Mutations in a minibinder against a Jeotgalibacillus protein-tyrosine-phosphatase

The target is a protein-tyrosine-phosphatase from Jeotgalibacillus, with this sequence: MEDSDLKSVLFVGKGDNCCSLLAEVILRDQIEKQNASENIKVDSAGTTSWQHANLLCEEAIAALSQYGIHCEHQSPRQLERKDVESFDYLVALDRETQADLELLMRSSSGKDHCFLLLELIHSYTLDVPNPYYTKDYDEAYHLINEGCKALLNKIK

The starting binder has this sequence: SPTREEMRRRIREMLRAFSDDDEFKRKALRRLARLEDPDLSDDEEFELEILYVIVLRRYARKLREQ

All structures and binding effects described here are computed predictions, not measurements.

Is predicted binding to the target enhanced by p.Arg31Tyr with p.Glu45Asn? No, it is greatly diminished relative to the parent sequence, meaning the best design so far. In the parent, Arg31 on the binder's second helix rests against target Trp50, while Glu45 on its third helix only grazes target Arg81. The candidate cannot be placed reliably on the target, so its contacts are unknown and neither mutation can be singled out. Both are dropped.

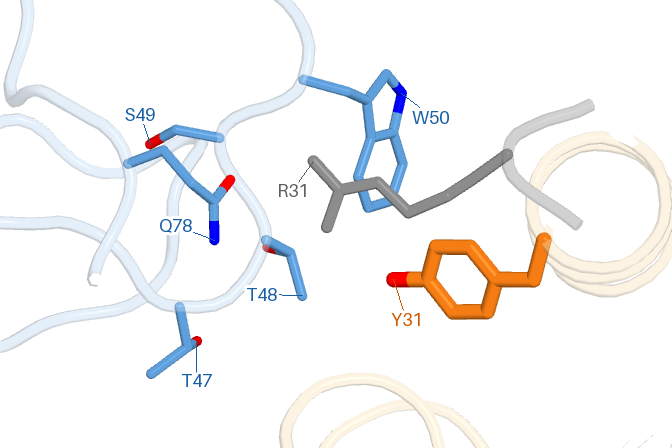
Close-up of p.Arg31Tyr laid onto the parent's pose, with the old side chain gray, the new one orange, and target residues including Trp50 and Gln78 blue. Only one of the repeated predictions is pictured each time, with dashes for its possible hydrogen bonds; the discussion ignores those that don't recur across predictions.

Does the candidate with p.Lys27Arg and p.Glu45Gln lose affinity for the target? Yes, predicted affinity is lost, and the parent sequence stays. Binder Lys27, on the second helix, lies against target Trp50, whereas Arg27 lies against target Gln51 and hydrogen-bonds to its backbone. Binder position 45 brushes target Arg81 either way. A new hydrogen bond thus does not guarantee an improvement.

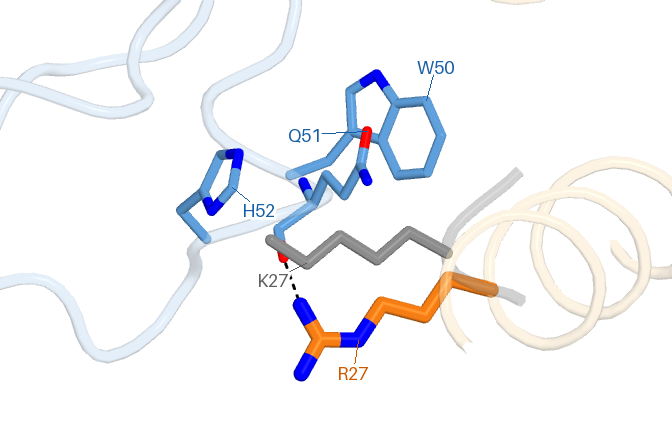
Close-up of p.Lys27Arg with target Trp50, Gln51 and His52.

How would p.Arg31Phe change the binder's engagement with the target? It greatly weakens predicted engagement and is not kept. Binder Arg31 leans on target Trp50, but Phe31 finds no lasting contact, and the binder shifts position. A flexible, polar side chain may lie along the tryptophan ring more readily here than a rigid aromatic one.

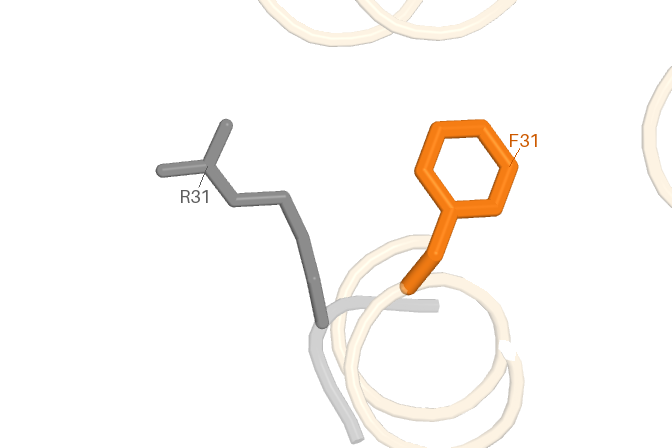
Close-up of p.Arg31Phe, with the parent binder laid onto the candidate's pose.

Would you agree that p.Glu45Asp with p.Ile50Gln makes a better binder than the parent sequence? The prediction disagrees: it binds far worse, and the pair is dropped. Binder Ile50, on the third helix, nestles among target Thr47, Leu79 and Leu104, while binder Glu45 is marginal. No dependable bound arrangement emerges for the candidate. A polar amide in that largely nonpolar patch is a plausible cause, though it is not tested alone.

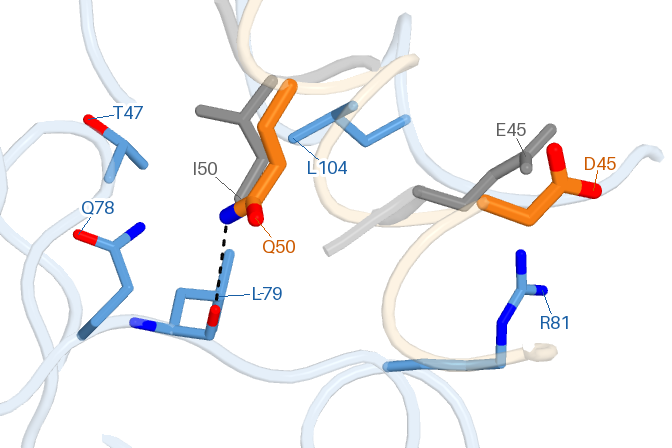
Close-up of p.Ile50Gln and p.Glu45Asp with target Thr47, Leu79, Arg81 and Leu104.

True or false: would p.Arg61Asn boost the binder's affinity for the target? True, predicted affinity goes up, and Asn61 joins the parent sequence. Binder Arg61, late in the third helix, forms a salt bridge with target Glu96, which the shorter, neutral Asn61 hardly reaches. The contacts do not explain the gain, but they suggest that this salt bridge is dispensable.

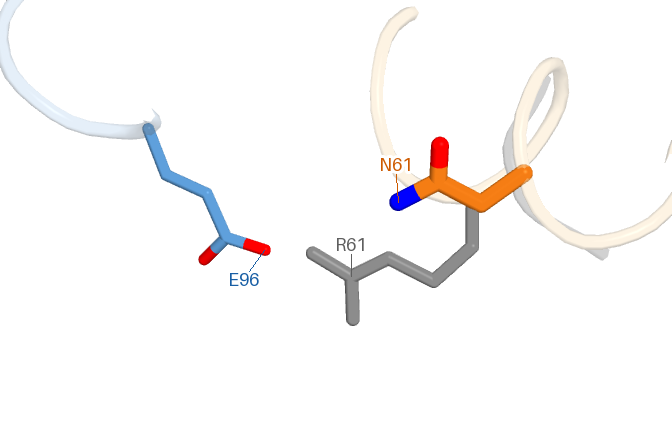
Close-up of p.Arg61Asn with target Glu96.

Is binding to the target enhanced by p.Val53Thr? No, predicted binding is sharply diminished, so valine stays. Binder Val53, on the third helix, fits against Asp100, Leu103 and Leu104 on a target helix. Thr53 retains Asp100 and Leu103 but loses Leu104. Threonine has nearly the shape of valine, with a hydroxyl in place of a methyl, so the cost probably comes from putting polarity beside the leucines.

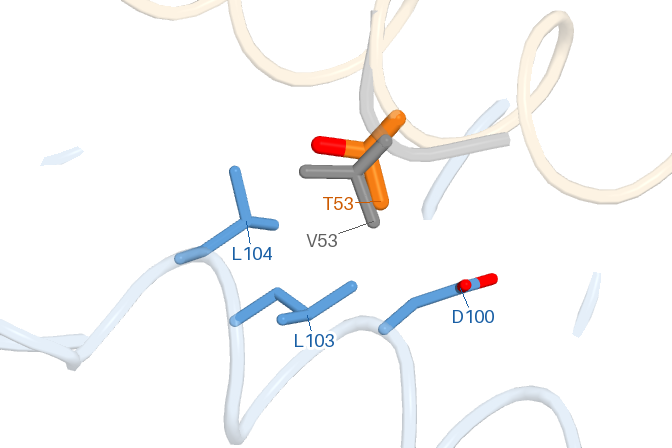
Close-up of p.Val53Thr with target Asp100, Leu103 and Leu104.

Does the candidate with p.Val53Ile and p.Arg57Leu lose affinity? Yes, much of the predicted affinity is lost, and neither mutation is kept. In the parent, Val53 meets target Asp100, Leu103 and Leu104, and Arg57, a helical turn further along, forms salt bridges with target Glu96 and Asp100. The candidate's placement is uncertain. Leucine cannot pair with those acids, and isoleucine might crowd the valine's site, but the effects cannot be separated.

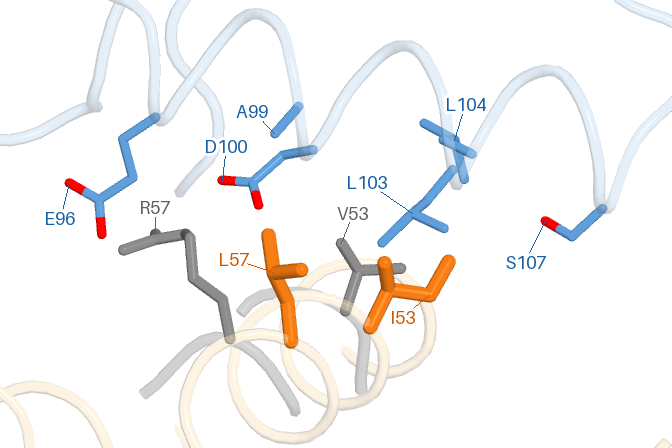
Close-up of p.Val53Ile and p.Arg57Leu with target Glu96, Asp100, Leu103 and Leu104.

How would p.Glu45Lys with p.Arg57Ser change engagement with the target? The pair greatly weakens modelled engagement and is discarded. There is no trustworthy complex to inspect. Serine lacks the reach and charge with which binder Arg57 engages target Glu96 and Asp100, and binder Lys45 could bring a positive charge near target Arg81. Either change might contribute.

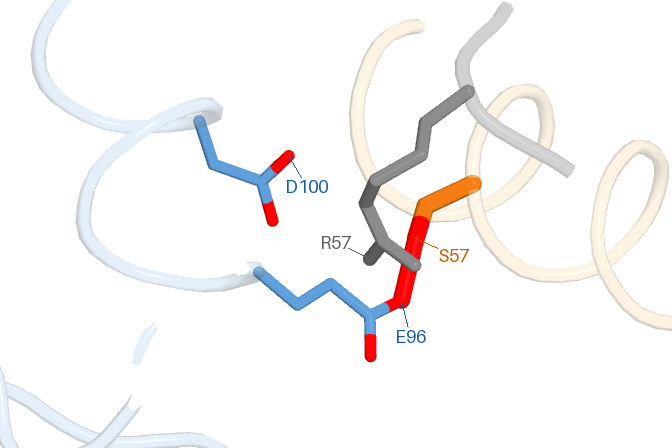
Close-up of p.Arg57Ser with target Glu96 and Asp100.

Would you agree that the candidate with p.Phe46Val and p.Leu51Ala outdoes the parent sequence? No, it is predicted to bind far worse, and the parent stands. On the binder's third helix, Phe46 sits among target Leu79, Glu80, Arg81, Val84 and Leu104, and Leu51 touches target Trp50. The candidate has no well-defined binding position. Both mutations shrink nonpolar side chains, which probably leaves too little to fill these sites.

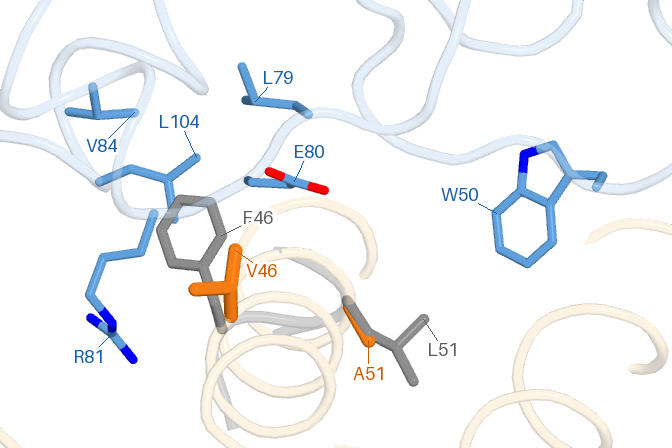
Close-up of p.Phe46Val and p.Leu51Ala laid onto the parent's pose, with target Trp50, Leu79, Arg81, Val84 and Leu104.

True or false: would p.Arg31Phe with p.Ile54Leu boost affinity? False; predicted affinity goes down steeply, and both are dropped. In the parent, Arg31 contacts target Trp50, while Ile54 on the third helix only skims target Thr47, Thr48 and Asp100. The new contacts cannot be assigned reliably. Since p.Arg31Phe alone is very damaging in an earlier candidate, this result says little about leucine at position 54.

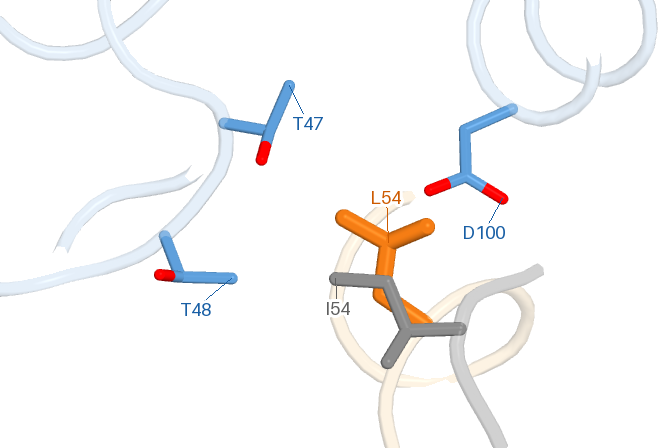
Close-up of p.Ile54Leu with target Thr47, Thr48 and Asp100.

Is binding enhanced by p.Asp42Gln with p.Glu49Trp? No, computed binding is greatly diminished, and the parent sequence is retained. Asp42 and Glu49, on the binder's third helix, both form salt bridges with target Arg81. Gln42 still touches and hydrogen-bonds to it, while Trp49 instead meets target Leu104 and Arg106 and hydrogen-bonds to the backbone of target Leu103.

Elsewhere, binder Phe24 and Lys27 gain contacts with target Gln51, and binder Asp43 pairs with Arg81. Binder Ile50, however, leaves target Thr47, and binder Arg57 loses its bridge to target Glu96. The new contacts apparently do not make up for the original charge pairing and fit.

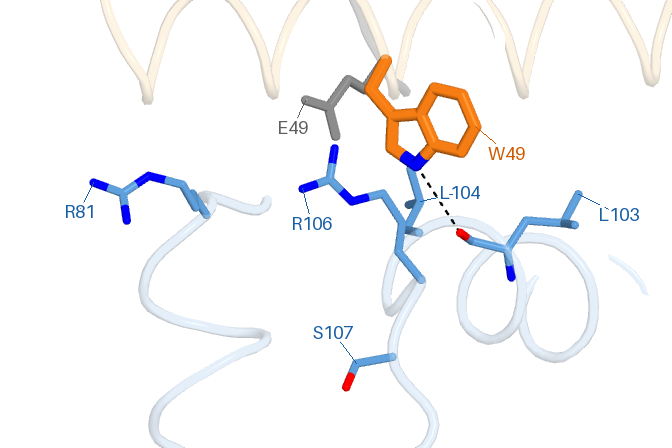
Close-up of p.Glu49Trp with target Arg81, Leu103, Leu104 and Arg106.

Does the candidate with p.Arg31Val and p.Leu51Ser lose affinity? Yes, the predicted loss is large, and it is set aside. Binder Arg31 and Leu51 both press on target Trp50, and neither smaller replacement holds a stable contact with the target. Binder Lys27 also leaves Trp50 and binder Asp42 leaves target Arg81, although binder Glu49 gains target Leu104. The packing around Trp50 may help steady the wider interface.

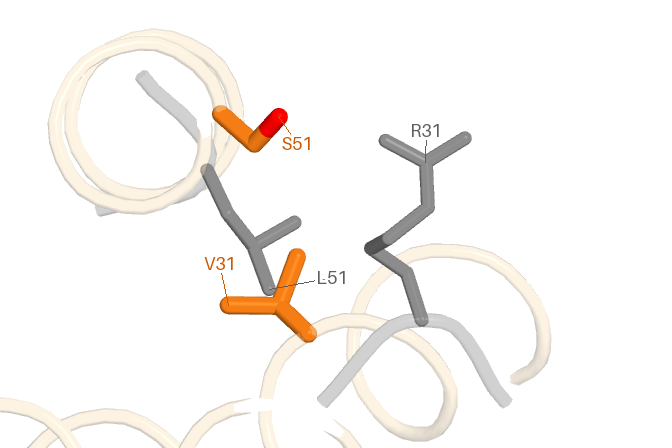
Close-up of p.Arg31Val and p.Leu51Ser, with the parent binder laid onto the candidate's pose.

How would p.Glu47Gln with p.Ile50Val change engagement? The pair strengthens predicted engagement, and both join Asn61 in the parent sequence. Binder Glu47, on the third helix, has no consistent partner, but Gln47 rests on target Gln78 and hydrogen-bonds to it and to the backbone of target Leu79. Binder Val50 keeps isoleucine's contact with target Leu104 while giving up Thr47. Binder Lys27 also moves from target Trp50 to the Gln51 backbone, and binder Arg57 settles against target Asp100. An amide can donate hydrogen bonds where a carboxylate cannot, which may help, but neither mutation is tested alone.

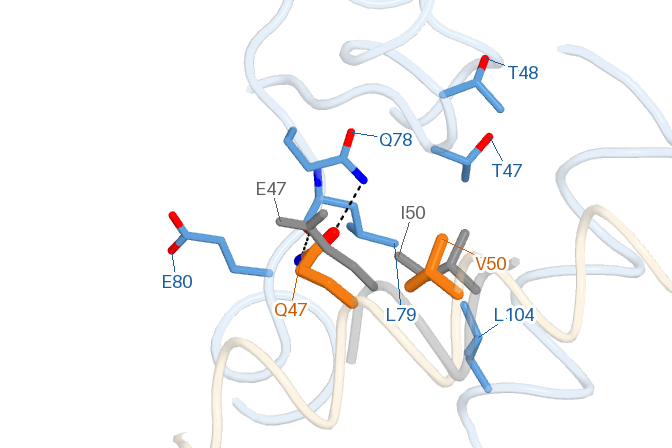
Close-up of p.Ile50Val and p.Glu47Gln with target Thr47, Gln78, Leu79 and Leu104.

Would you agree that p.Phe46Tyr gives a better binder than the parent sequence? The prediction disagrees: it binds far worse, so phenylalanine stays. Binder Tyr46 still touches target Glu80 and Arg81 but loses the contacts Phe46 makes with target Leu79, Val84 and Leu104. The lost partners are all nonpolar, suggesting that the added hydroxyl keeps the ring from seating among them.

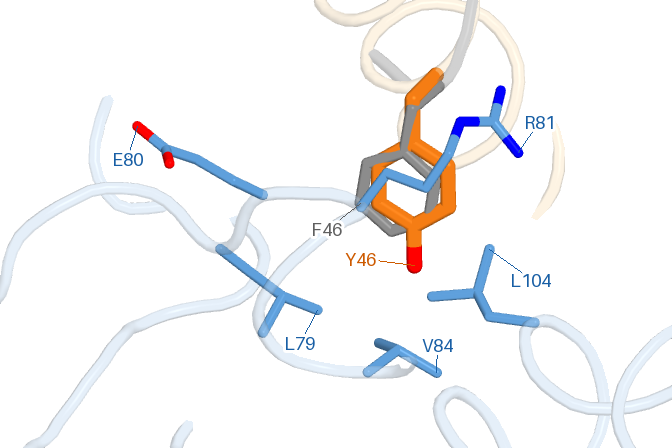
Close-up of p.Phe46Tyr with target Leu79, Glu80, Arg81, Val84 and Leu104.

True or false: would p.Arg57Leu alone boost affinity? False; predicted affinity falls a long way, and arginine is kept. Binder Arg57 bridges to target Glu96 and Asp100, despite the like charge of target Lys14 nearby. Leu57 touches target Ala99, Asp100 and Leu103 without any charge pairing. The binder shifts, its Lys27 leaving target Gln51 and its Arg31 leaving target Trp50, so the salt bridges probably help orient the whole binder.

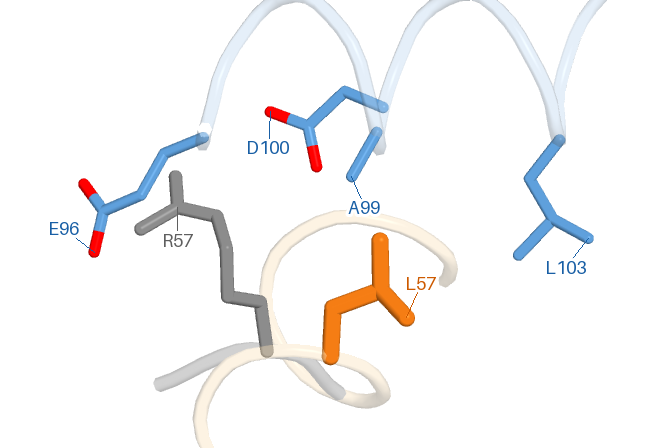
Close-up of p.Arg57Leu with target Glu96, Ala99, Asp100 and Leu103.

Is binding enhanced by p.Lys27Gln with p.Ile54Val? Yes, predicted binding is enhanced, and both enter the parent sequence. Binder Gln27 preserves lysine's packing and backbone hydrogen bond with target Gln51 and also reaches target Trp50. Binder Val54 stays on target Thr48 but gives up isoleucine's contact with target Asp100, and binder Asp43 gains a hydrogen bond to the backbone of target Arg81. Fuller contact with the Trp50 loop, less bulk at position 54, or both could account for the gain.

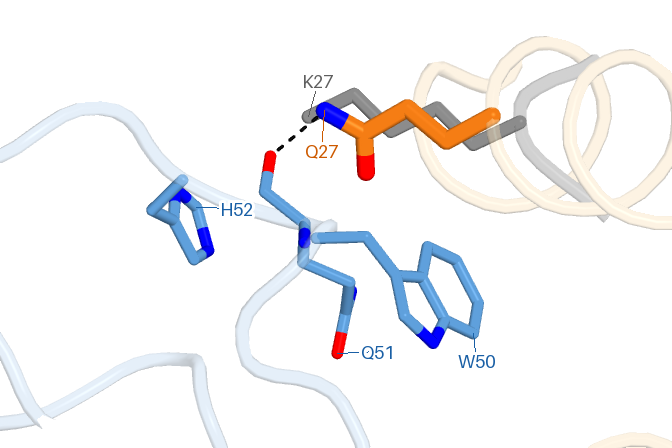
Close-up of p.Lys27Gln with target Trp50, Gln51 and His52.

Does the candidate with p.Gln47Glu and p.Glu49Lys lose affinity? Yes, predicted affinity is lost, and neither is carried forward. Restoring binder Glu47 removes the hydrogen bonds to target Gln78 and Leu79. Binder Lys49 trades a salt bridge with target Arg81 for a place near the positive target Arg106. Binder Asp43 also takes over from Asp42 in bridging to Arg81, losing its own backbone hydrogen bond. Lost bonds and charge repulsion are both plausible causes.

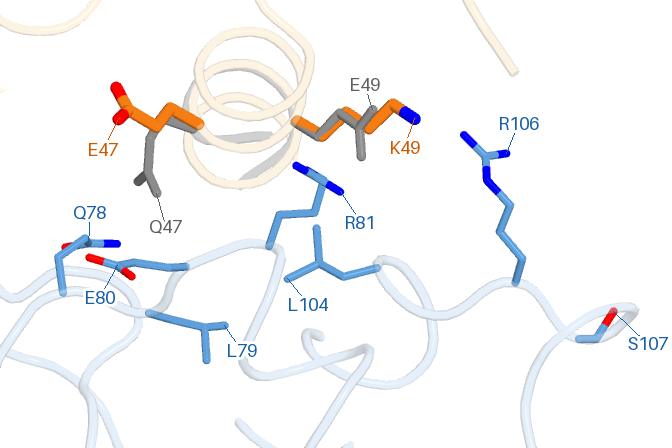
Close-up of p.Glu49Lys and p.Gln47Glu with target Gln78, Leu79, Arg81 and Arg106.

How would p.Gln27Asn with p.Arg31Gln change engagement? The pair leaves predicted engagement about unchanged, so the parent sequence stays. Like Gln27, binder Asn27 touches target Trp50 and Gln51 and hydrogen-bonds to the Gln51 backbone. Binder Gln31 rests on Trp50 as arginine does. Position 31 therefore seems to depend more on keeping that contact than on carrying a positive charge.

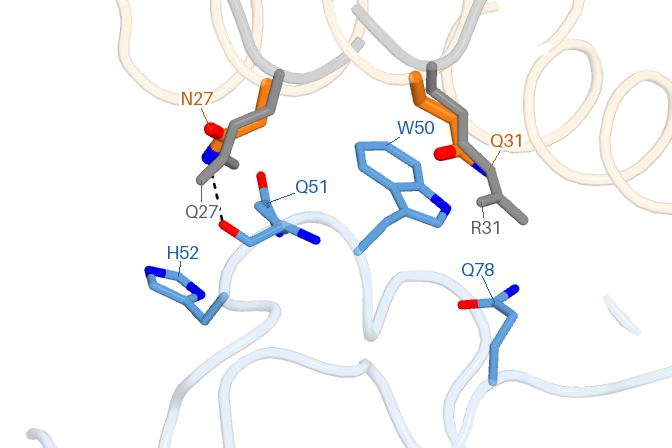
Close-up of p.Gln27Asn and p.Arg31Gln with target Trp50, Gln51, His52 and Gln78.

Would you agree that p.Phe46Val with p.Arg58Asp improves on the parent sequence? No, the candidate is predicted to bind far worse and is dropped. In the parent, Phe46 fills the site lined by target Leu79, Val84 and Leu104, and Arg58 on the third helix hydrogen-bonds to target Gln51. The shorter replacements might forfeit both interactions, but the candidate's position is unresolved and their shares are unknown.

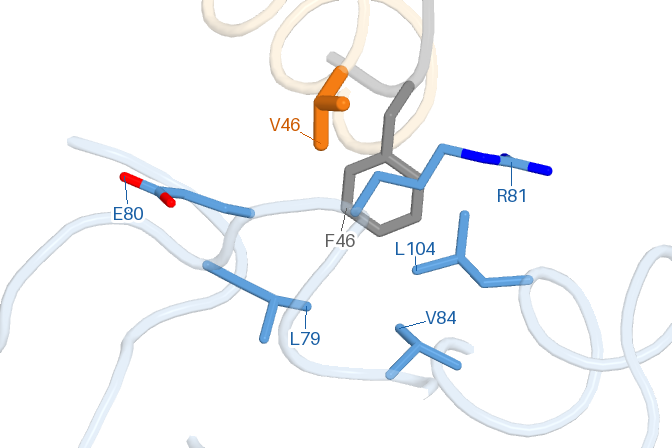
Close-up of p.Phe46Val with target Leu79, Glu80, Arg81, Val84 and Leu104.

The best design overall carries p.Lys27Gln, p.Glu47Gln, p.Ile50Val, p.Ile54Val and p.Arg61Asn. It is predicted to bind far better than the starting binder, with a confidently modelled interface, and has this sequence: SPTREEMRRRIREMLRAFSDDDEFKRQALRRLARLEDPDLSDDEEFQLEVLYVVVLRRYANKLREQ

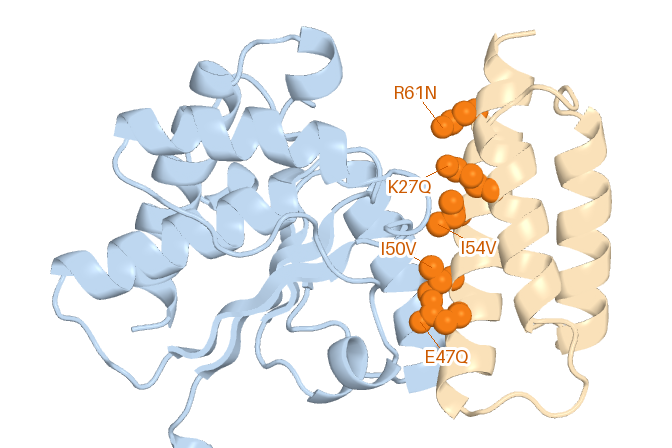
The whole final complex, with the target pale blue, the binder pale orange and the side chains that differ from the start as orange spheres.

Against this target, the predictions favor a nonpolar center on the binder's third helix. Phe46 fits among target Leu79, Val84 and Leu104, and Val53 lies against target Leu103 and Leu104. Valines at binder positions 50 and 54 complete this surface, reaching target Thr47 and Thr48 in the final model, although each arrives alongside another mutation.

Around that center, the predictions favor matched charges: binder Asp42 and Glu49 for target Arg81, and binder Arg57 for target Asp100 and Glu96. Binder position 61 does better with asparagine than arginine. Neutral amides suit the target's loops, with binder Gln47 at target Gln78 and Leu79, and binder Gln27 or Asn27 at target Trp50 and Gln51. Binder Leu51 and an arginine or glutamine at position 31 also cover Trp50, while binder Phe24 and Arg58 meet Gln51.

The clearest things to avoid, each predicted from a single mutation, are a hydroxyl at binder position 46 or 53, phenylalanine at 31, and leucine in place of the charge at 57. Paired mutations also argue, less directly, against shrinking 46 or 51, making 50 polar, or removing the acids that face target Arg81.